# An antibody Fv against a DUF4180 domain-containing protein

An arginine on a helix near the C-terminus marks this site on a DUF4180 domain-containing protein from Paracoccaceae, where it meets both antibody chains. All structures and binding effects here come from computation, not experiment.

Target sequence: MKSTVYLVVEPIQIIASDLAMNVQEYDPSAKVLIALTLKEGSEILESHAAVRLAFVHADPSAFAGSILARALSNRGAQVIFTGDAAERKDSGIFVLQRPFSAQTTAAALQRAEMSERA

Starting Fv: VH: QVQLQESGPGLVKPSETLSLTCTVSGYSIGPVQNWGWIRQPPGKGLEWIGSIFGSGSANYNPSLKTRVTISVDTSKNQFSLKLSSVTAADTAVYYCARIAGLYDEETGRFFFTVDIWGQGTMVTVSS VL: QSALTQPPSASGSPGQSVTISCTGTSSDIRSLDYVSWYQQHPGKAPKLMIYEASRRLSGVPDRFSGSKSGNTASLTVSGLQAEDEADYYCSSTTSSDNIVFGGGTKLTVL

Computed backbone of the complex, before any changes:
């Protein structure tokens, strides 16, 4: 079975690991890639053709201009912001606020999936 | 591309146990995923039966709770419904479903919606 | 007791708008901000159309819209088409984490 690939961009390693663990509780077959920066995230994607969704700890404006944003967009990947970004219903921005739990991570993933299902 | 398929006998005798299985394809059942059963008597509305998380934690409609058991088998990627001591009133189309949990940051509460429906299977309770 | 009340029927002519209400009548309902709407054609399974009171599921035409005011959630179908003739159900979450459905509304396109 081919695993679904997720990306976590989070500068704090223990937080990134906790989030990756929560993703695997949601999708037991998930492969979760971890990057500490937007730049590292884009470099990791050079060796991964498919990514379903990325959690990104960044300001949405800074992310929008990044190489990573373009790489994710080219793959059709969804983005959930985990920083201080406010969720805006009319802008389509998805947010997952602290503290993260398996349940709140699952809810964020489901919300993103529901908005993108054909 | 998640798909749900109900299976089980279409005819059950009164006082016996109604038993249905839902097979999930295109998606692996994880411990925090919520899976449910809904029924609809002919010509009538929808009635919630209950749900189960992949971890095995179940929640039942209080009006059916004494007769209902929902279970999950992650090794087969299936979940099931048993309804004991059936009568003609239990005749309905039975749907299995995926239940989405939506988190409200302001209240810290979860709210549930029926995200994906199976196609339904008719179960008739008759001698 | 039923926690969600819907009118049993609604009707409109092609091209018109029709609004179906879903009224919470019990303190057992956690919030109408999380009402869902389902469409069911005869002989078919229901399908989710609207969640969180106003969010359309991907692939649902934008002529379907949801709103909430006070104790009432509303589904509005604008630019009514023959294929919109169906039963429509609302749902919400109870204080015991169960789902409750409204009684359903049969929408007829005249």
């Amino acid at each position: 079975m081919k695993s679904t690939v997720y990306l976590v961009v989070e500068p704090i390693q223990i937080i990134a690991s906790d989030l990756a663990m929560n993703v695997q509780e949601y999708d037991p077959s998930a492969k979760v890639l971890i990057a500490l920066t937007l730049k590292e995230g884009s470099e990791i994607l050079e060796s991964h053709a498919a990514v379903r969704l990325a959690f990104v700890h960044a300001d949405p404006s800074a992310f929008a201009g990044s190489i990573l944003a373009r790489a994710l967009s080219n793959r059709g990947a969804q983005v959930i912001f985990t920083g201080d970004a406010a969720e805006r219903k009319d802008s389509g921005i998805f947010v997952l606020q602290r503290p993260f739990s398996a349940q709140t991570t699952a809810a964020a993933l489901q919300r993103a999936e529901m908005s993108e299902r054909a | 591309q998640v798909q749900l398929q109900e299976s089980g006998p279409g005819l059950v005798k009164p006082s016996e146990t109604l038993s249905l299985t839902c097979t999930v394809s295109g998606y692996s059942i994880g411990p925090v995923q919520n899976w449910g059963w809904i029924r609809q008597p002919p010509g009538k509305g929808l009635e919630w039966i209950g749900s189960i998380f992949g971890s095995g934690s179940a929640n039942y409609n209080p009006s059916l709770k004494t007769r209902v058991t929902i279970s999950v088998d992650t090794s087969k990627n299936q979940f099931s419904l048993k309804l004991s001591s059936v009568t003609a009133a239990d005749t309905a189309v039975y749907y299995c479903a995926r239940i989405a949990g939506l988190y409200d940051e302001e209240t810290g509460r979860f709210f549930f919606t029926v995200d994906i429906w199976g196609q339904g299977t008719m179960v008739t309770v008759s001698s | 007791q039923s926690a969600l009340t819907q009118p049993p029927s609604a009707s409109g002519s092609p091209g018109q708008s029709v609004t179906i209400s879903c009224t919470g009548t019990s303190s057992d309902i956690r919030s109408l901000d999380y009402v869902s709407w389902y469409q069911q054609h005869p002989g078919k399974a229901p399908k989710l159309m609207i969640y969180e009171a106003s969010r359309r599921l991907s692939g649902v035409p934008d002529r379907f819209s949801g709103s909430k005011s006070g104790n009432t959630a509303s589904l509005t179908v604008s630019g009514l088409q023959a294929e919109d003739e169906a039963d429509y159900y609302c749902s919400s979450t109870t204080s015991s984490d169960n789902i409750v459905f409204g009684g359903g509304t049969k929408l007829t396109v005249l």

Numbering runs sequentially along each chain, and binder residues are marked VH or VL. Each candidate is made from, and compared with, the best design so far, called the parent.

## CDR-H3 at the target helix

Q: Would VH Y103D make a stronger or a weaker candidate?

A: Stronger, the prediction says. VH Tyr103 rests against target Thr104 and hydrogen-bonds through its backbone to target Arg111. Aspartate gives up the packing, keeps that bond and adds a salt bridge to Arg111, while VH Leu102 settles against the same arginine. Charge pairing probably explains the gain, and this candidate becomes the parent.

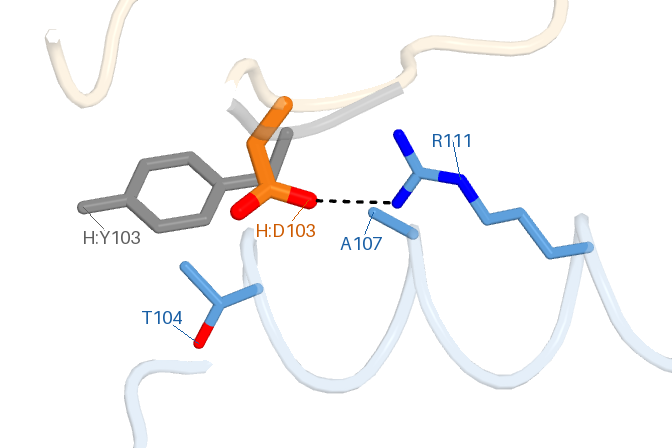
VH Y103D beside target Thr104, Ala107 and Arg111, with the old side chain gray, the new one orange and target residues blue. Here and below, any dashes link polar atoms that lie close in one sampled model; the description keeps to bonds found in a majority of the models.

Q: Does VH L102V leave binding intact?

A: No, predicted binding is badly impaired. Valine still touches target Arg111, but VH Asp103 next door loses its backbone hydrogen bond to that residue. The shorter, beta-branched side chain may shift the loop. The parent stays.

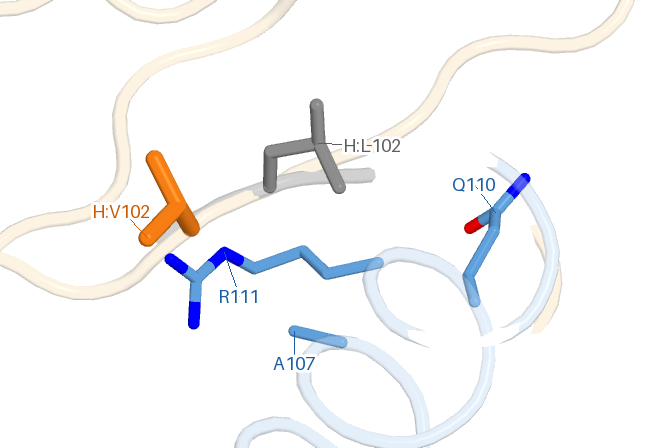
VH L102V with target Ala107, Gln110 and Arg111.

## CDR-H1 at the rim

Q: Does VH S28T strengthen, weaken or preserve binding?

A: It preserves it, by this estimate. Serine and threonine both lie against target Pro28, and the extra methyl group appears to add nothing. The parent keeps serine.

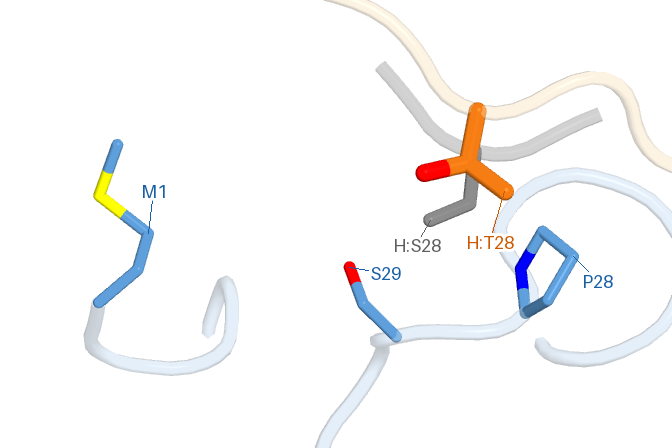
VH S28T with target Met1, Pro28 and Ser29.

## Around the target's arginines

Q: Suppose we introduce VH L102Y, VH D115E and VL E52Y together. What happens to binding?

A: Predicted binding falls sharply. In the parent, VH Leu102 packs against target Arg111, VL Glu52 pairs with its charge, and VH Asp115 pairs with target Arg117. The candidate cannot be placed reliably, so its contacts are unknown. Removing the VL charge may matter, but no single substitution can be blamed, and none is kept.

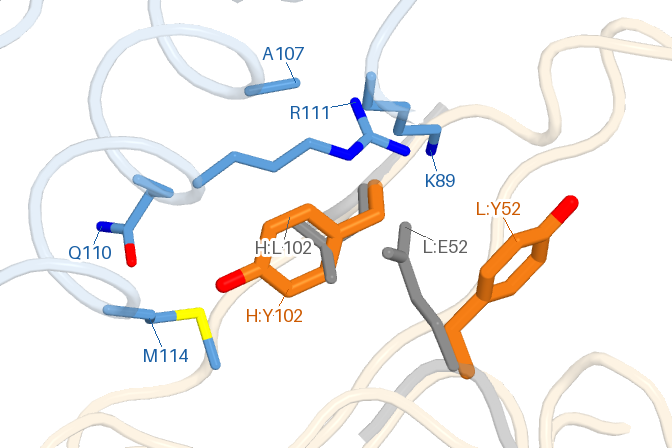
VH L102Y and VL E52Y overlaid on the parent's pose, with target Lys89, Ala107, Gln110, Arg111 and Met114.

Q: How would VH D103V change engagement with the target?

A: It weakens the modelled engagement. Valine keeps the backbone hydrogen bond to target Arg111 and touches target Ala107, but cannot form the salt bridge. Like the original tyrosine, it offers packing where negative charge seems more useful. Aspartate stays.

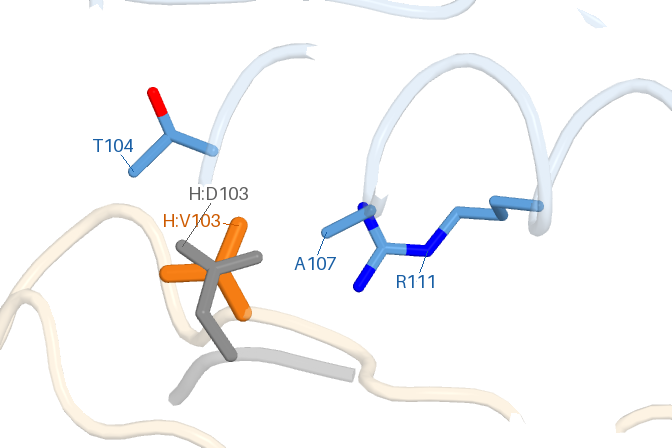
VH D103V with target Thr104, Ala107 and Arg111.

## Near target Tyr26 and Gln103

Q: Is VH Q33W a stronger or a weaker candidate?

A: Weaker, it seems from the prediction. Like glutamine, tryptophan packs against target Tyr26 and hydrogen-bonds to its backbone, and it also reaches target Gln110. VH Ser28 slips off target Pro28, but contacts form elsewhere, so the loss has no clear explanation. Glutamine stays.

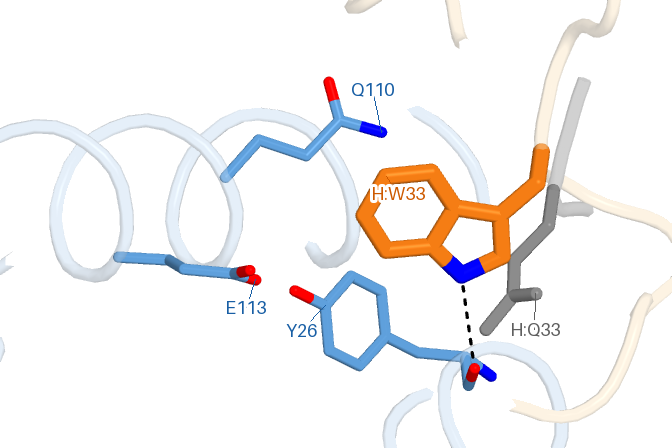
VH Q33W with target Tyr26, Gln110 and Glu113.

Q: Do VH R98K, VH F110Y and VL R55Y together leave binding intact?

A: No, they impair predicted binding. VH Lys98 only grazes the target, losing arginine's salt bridge to target Glu113. VH Tyr110 adds a hydrogen bond to the backbone of target Gln103 but leaves Thr104. VL Tyr55 trades a salt bridge with target Asp90 for packing against Lys89. These effects cannot be separated, and the parent stands.

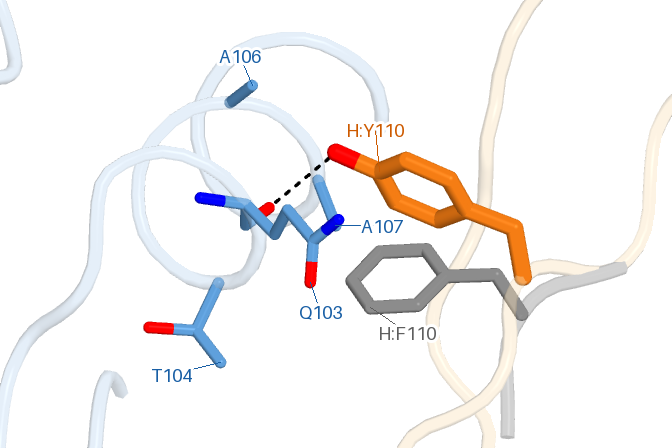
VH F110Y with target Gln103, Thr104, Ala106 and Ala107.

## CDR-L2 at the target's tail

Q: Does VL S58G strengthen, weaken or preserve binding?

A: It strengthens it, by this estimate. Serine touches target Ser115, Glu116 and Arg117, with hydrogen bonds to the backbone there. Glycine keeps only the main-chain hydrogen bond with target Met114. However, VH Ala100 now meets Met114, and VL Leu57 and the backbone of VH Asp115 meet Arg117. Removing the side chain may let the tail settle better against both chains. This becomes the parent.

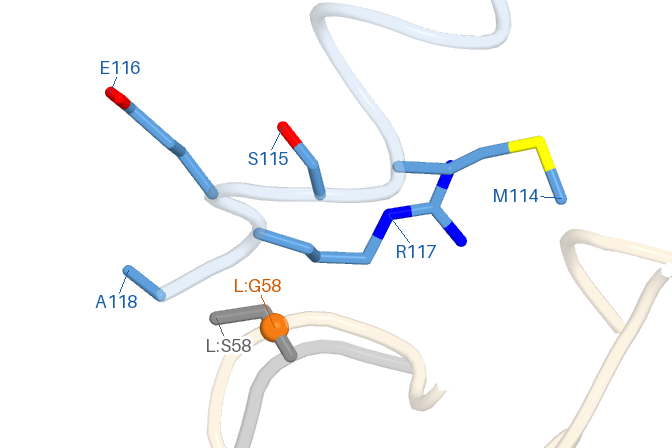
VL S58G with target Met114, Ser115, Glu116, Arg117 and Ala118.

## Along the helix face and its flanks

Q: What happens to binding with VH P31D, VH G101L and VL L57F together?

A: Predicted binding drops steeply. VH Asp31 replaces proline's packing against target Glu25 with a main-chain hydrogen bond, putting one acid near another. VH Leu101 keeps glycine's backbone bond to target Gln110 and adds contact with Gln103. VL Phe57 holds target Met114 but loses Arg117. Any of these could contribute, and none is carried forward.

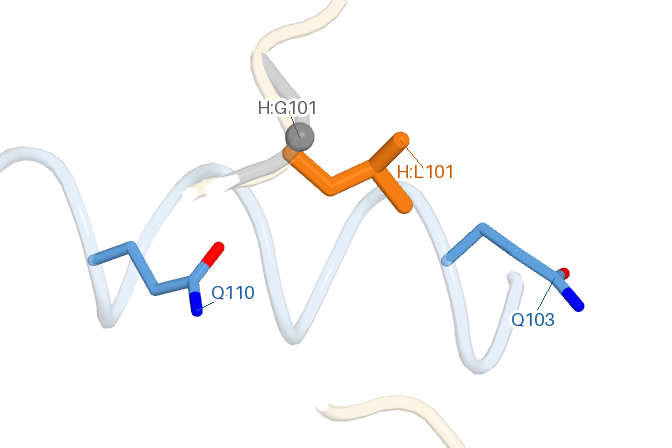
VH G101L with target Gln103 and Gln110.

Q: How would VH L102P change engagement?

A: It greatly weakens the predicted engagement, and no dependable pose emerges. Proline restricts the backbone and lacks an amide hydrogen, so it may distort the stretch where leucine lies against target Arg111. Leucine stays.

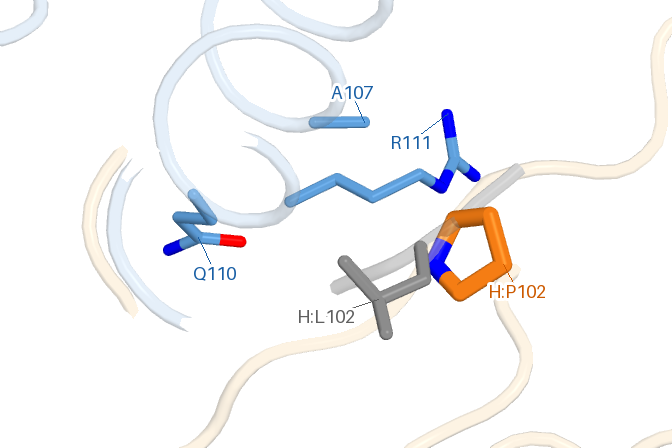
VH L102P with target Ala107, Gln110 and Arg111.

Q: Would VH V32N, VH D103R and VH D115M together make a stronger or a weaker candidate?

A: Far weaker in the prediction, with its position on the target uncertain. The substitutions remove the valine that packs against target Glu25 and Tyr26, and the aspartates that pair with target Arg111 and Arg117. Repulsion between VH Arg103 and target Arg111 is plausible but is not tested alone. The parent remains.

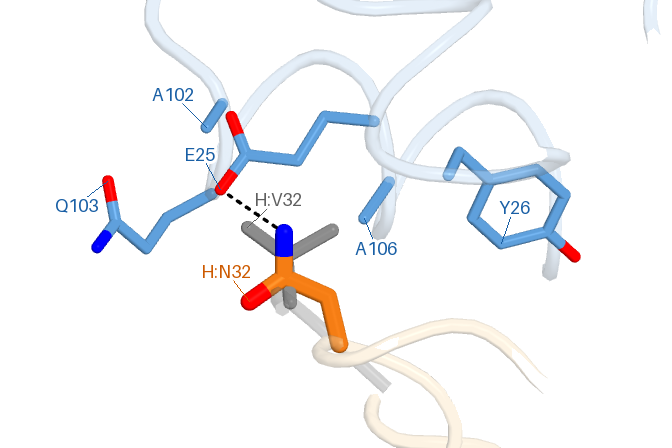
VH V32N with target Glu25, Tyr26, Ala102, Gln103 and Ala106.

Q: Does VH L102Y alone leave binding intact?

A: No, computed binding suffers greatly. Tyrosine keeps contact with target Arg111 and reaches Met114, but VH Ala100 loses Met114, and VL Arg55 ends up near the like charge of Arg111. Taken with valine and proline, this suggests the position needs leucine's particular shape. Leucine stays.

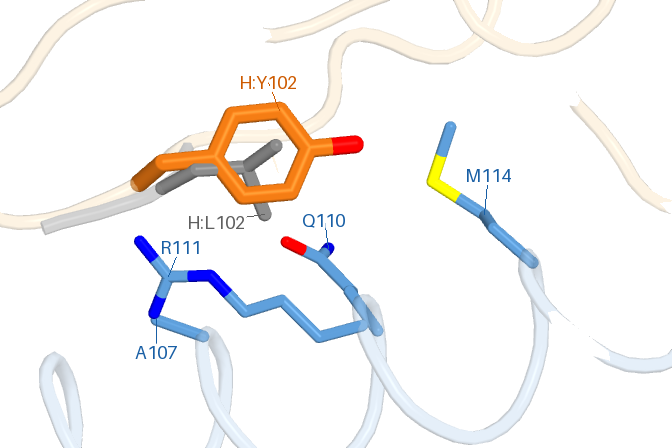
VH L102Y with target Ala107, Gln110, Arg111 and Met114.

Q: Do VH Y27W, VH R98Q and VH G101F together strengthen, weaken or preserve binding?

A: They strengthen it greatly, by this estimate. VH Trp27 trades tyrosine's hydrogen bond to the backbone of target Tyr26 for packing against Tyr26 and Asp27, plus a hydrogen bond to Asp27. VH Gln98 gives up the salt bridge to target Glu113 but removes a positive charge near target Arg117. VH Phe101 keeps the backbone bond to target Gln110 and covers Ala106 and Gln110, where glycine offers no side chain. Added aromatic packing may drive the gain, though the credit belongs to the set. All three pass into the new parent.

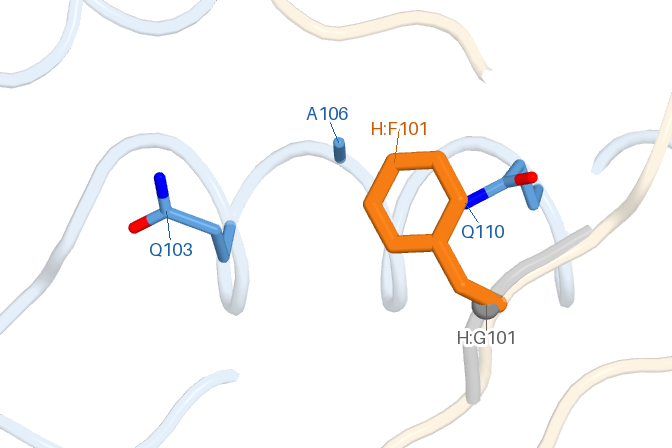
VH G101F with target Gln103, Ala106 and Gln110.

Q: What happens to binding if we introduce VH F110Q?

A: Predicted binding decreases sharply. Phenylalanine lies across target Gln103 and Thr104, whereas glutamine merely brushes Gln103. VH Trp27 also loses its hydrogen bond to target Asp27. A flexible polar side chain seems a poor replacement for the ring's broad surface, and phenylalanine stays.

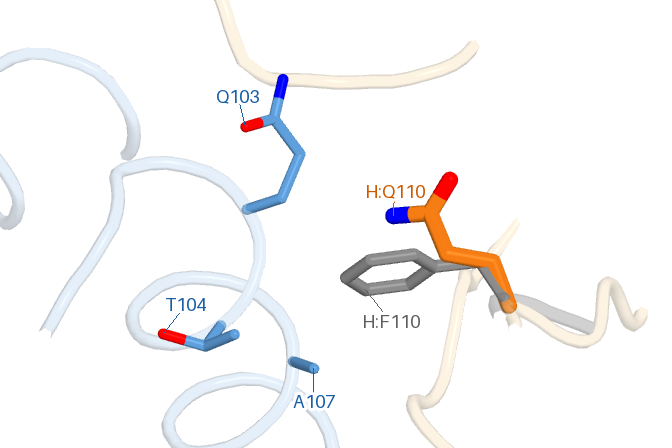
VH F110Q with target Gln103, Thr104 and Ala107.

Q: How would VH F101L change engagement?

A: It weakens the computed engagement. Leucine keeps the backbone bond to target Gln110 but packs against Gln103 instead of Ala106 and Gln110. VH Phe110 loses target Thr104, and CDR-H1 loses hydrogen bonds to target Glu25 and Asp27. The ring appears to fit this patch better and is retained.

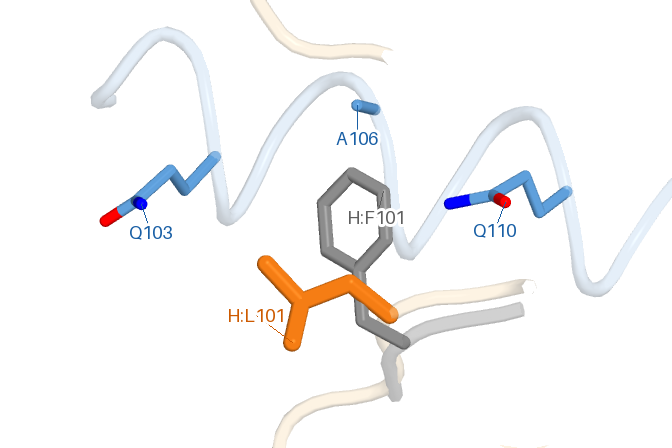
VH F101L with target Gln103, Ala106 and Gln110.

## What this target wants

The best design carries VH Y27W, R98Q, G101F and Y103D, with VL S58G. It is predicted to bind far better than the starting Fv, with a confidently modelled interface.

Final Fv: VH: QVQLQESGPGLVKPSETLSLTCTVSGWSIGPVQNWGWIRQPPGKGLEWIGSIFGSGSANYNPSLKTRVTISVDTSKNQFSLKLSSVTAADTAVYYCAQIAFLDDEETGRFFFTVDIWGQGTMVTVSS VL: QSALTQPPSASGSPGQSVTISCTGTSSDIRSLDYVSWYQQHPGKAPKLMIYEASRRLGGVPDRFSGSKSGNTASLTVSGLQAEDEADYYCSSTTSSDNIVFGGGTKLTVL

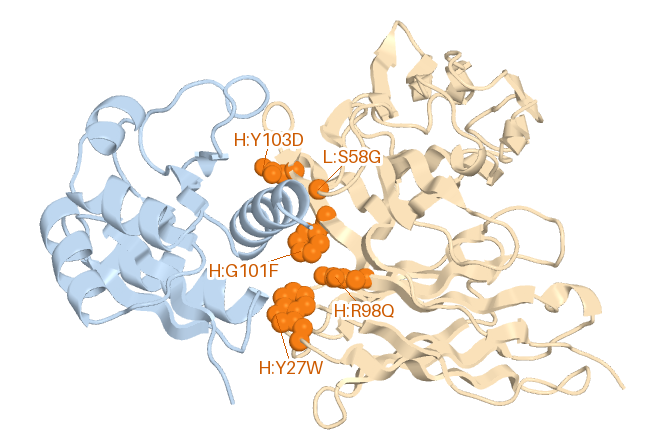
The final complex, with the target pale blue, the binder pale orange and side chains that differ from the start as orange spheres.

The predictions favor a CDR-H3 fitted closely to the target helix: an aromatic ring at VH 101 over Ala106 and Gln110, leucine at VH 102 against Ala107 and Arg111, an acid at VH 103 pairing with Arg111, and phenylalanine at VH 110 over Gln103 and Thr104. VL Glu52 and VH Asp115 add salt bridges to the target's arginines, although neither is tested alone.

At the edges, they favor glycine at VL 58 beside the tail and glutamine over tryptophan at VH 33, while VH 28 accepts serine or threonine. VH Trp27 and Gln98 are supported only as part of a set.

The predictions argue against valine, proline or tyrosine at VH 102, losing the charge at VH 103, and replacing the rings with leucine at VH 101 or glutamine at VH 110. Extra contacts alone do not ensure better predicted binding.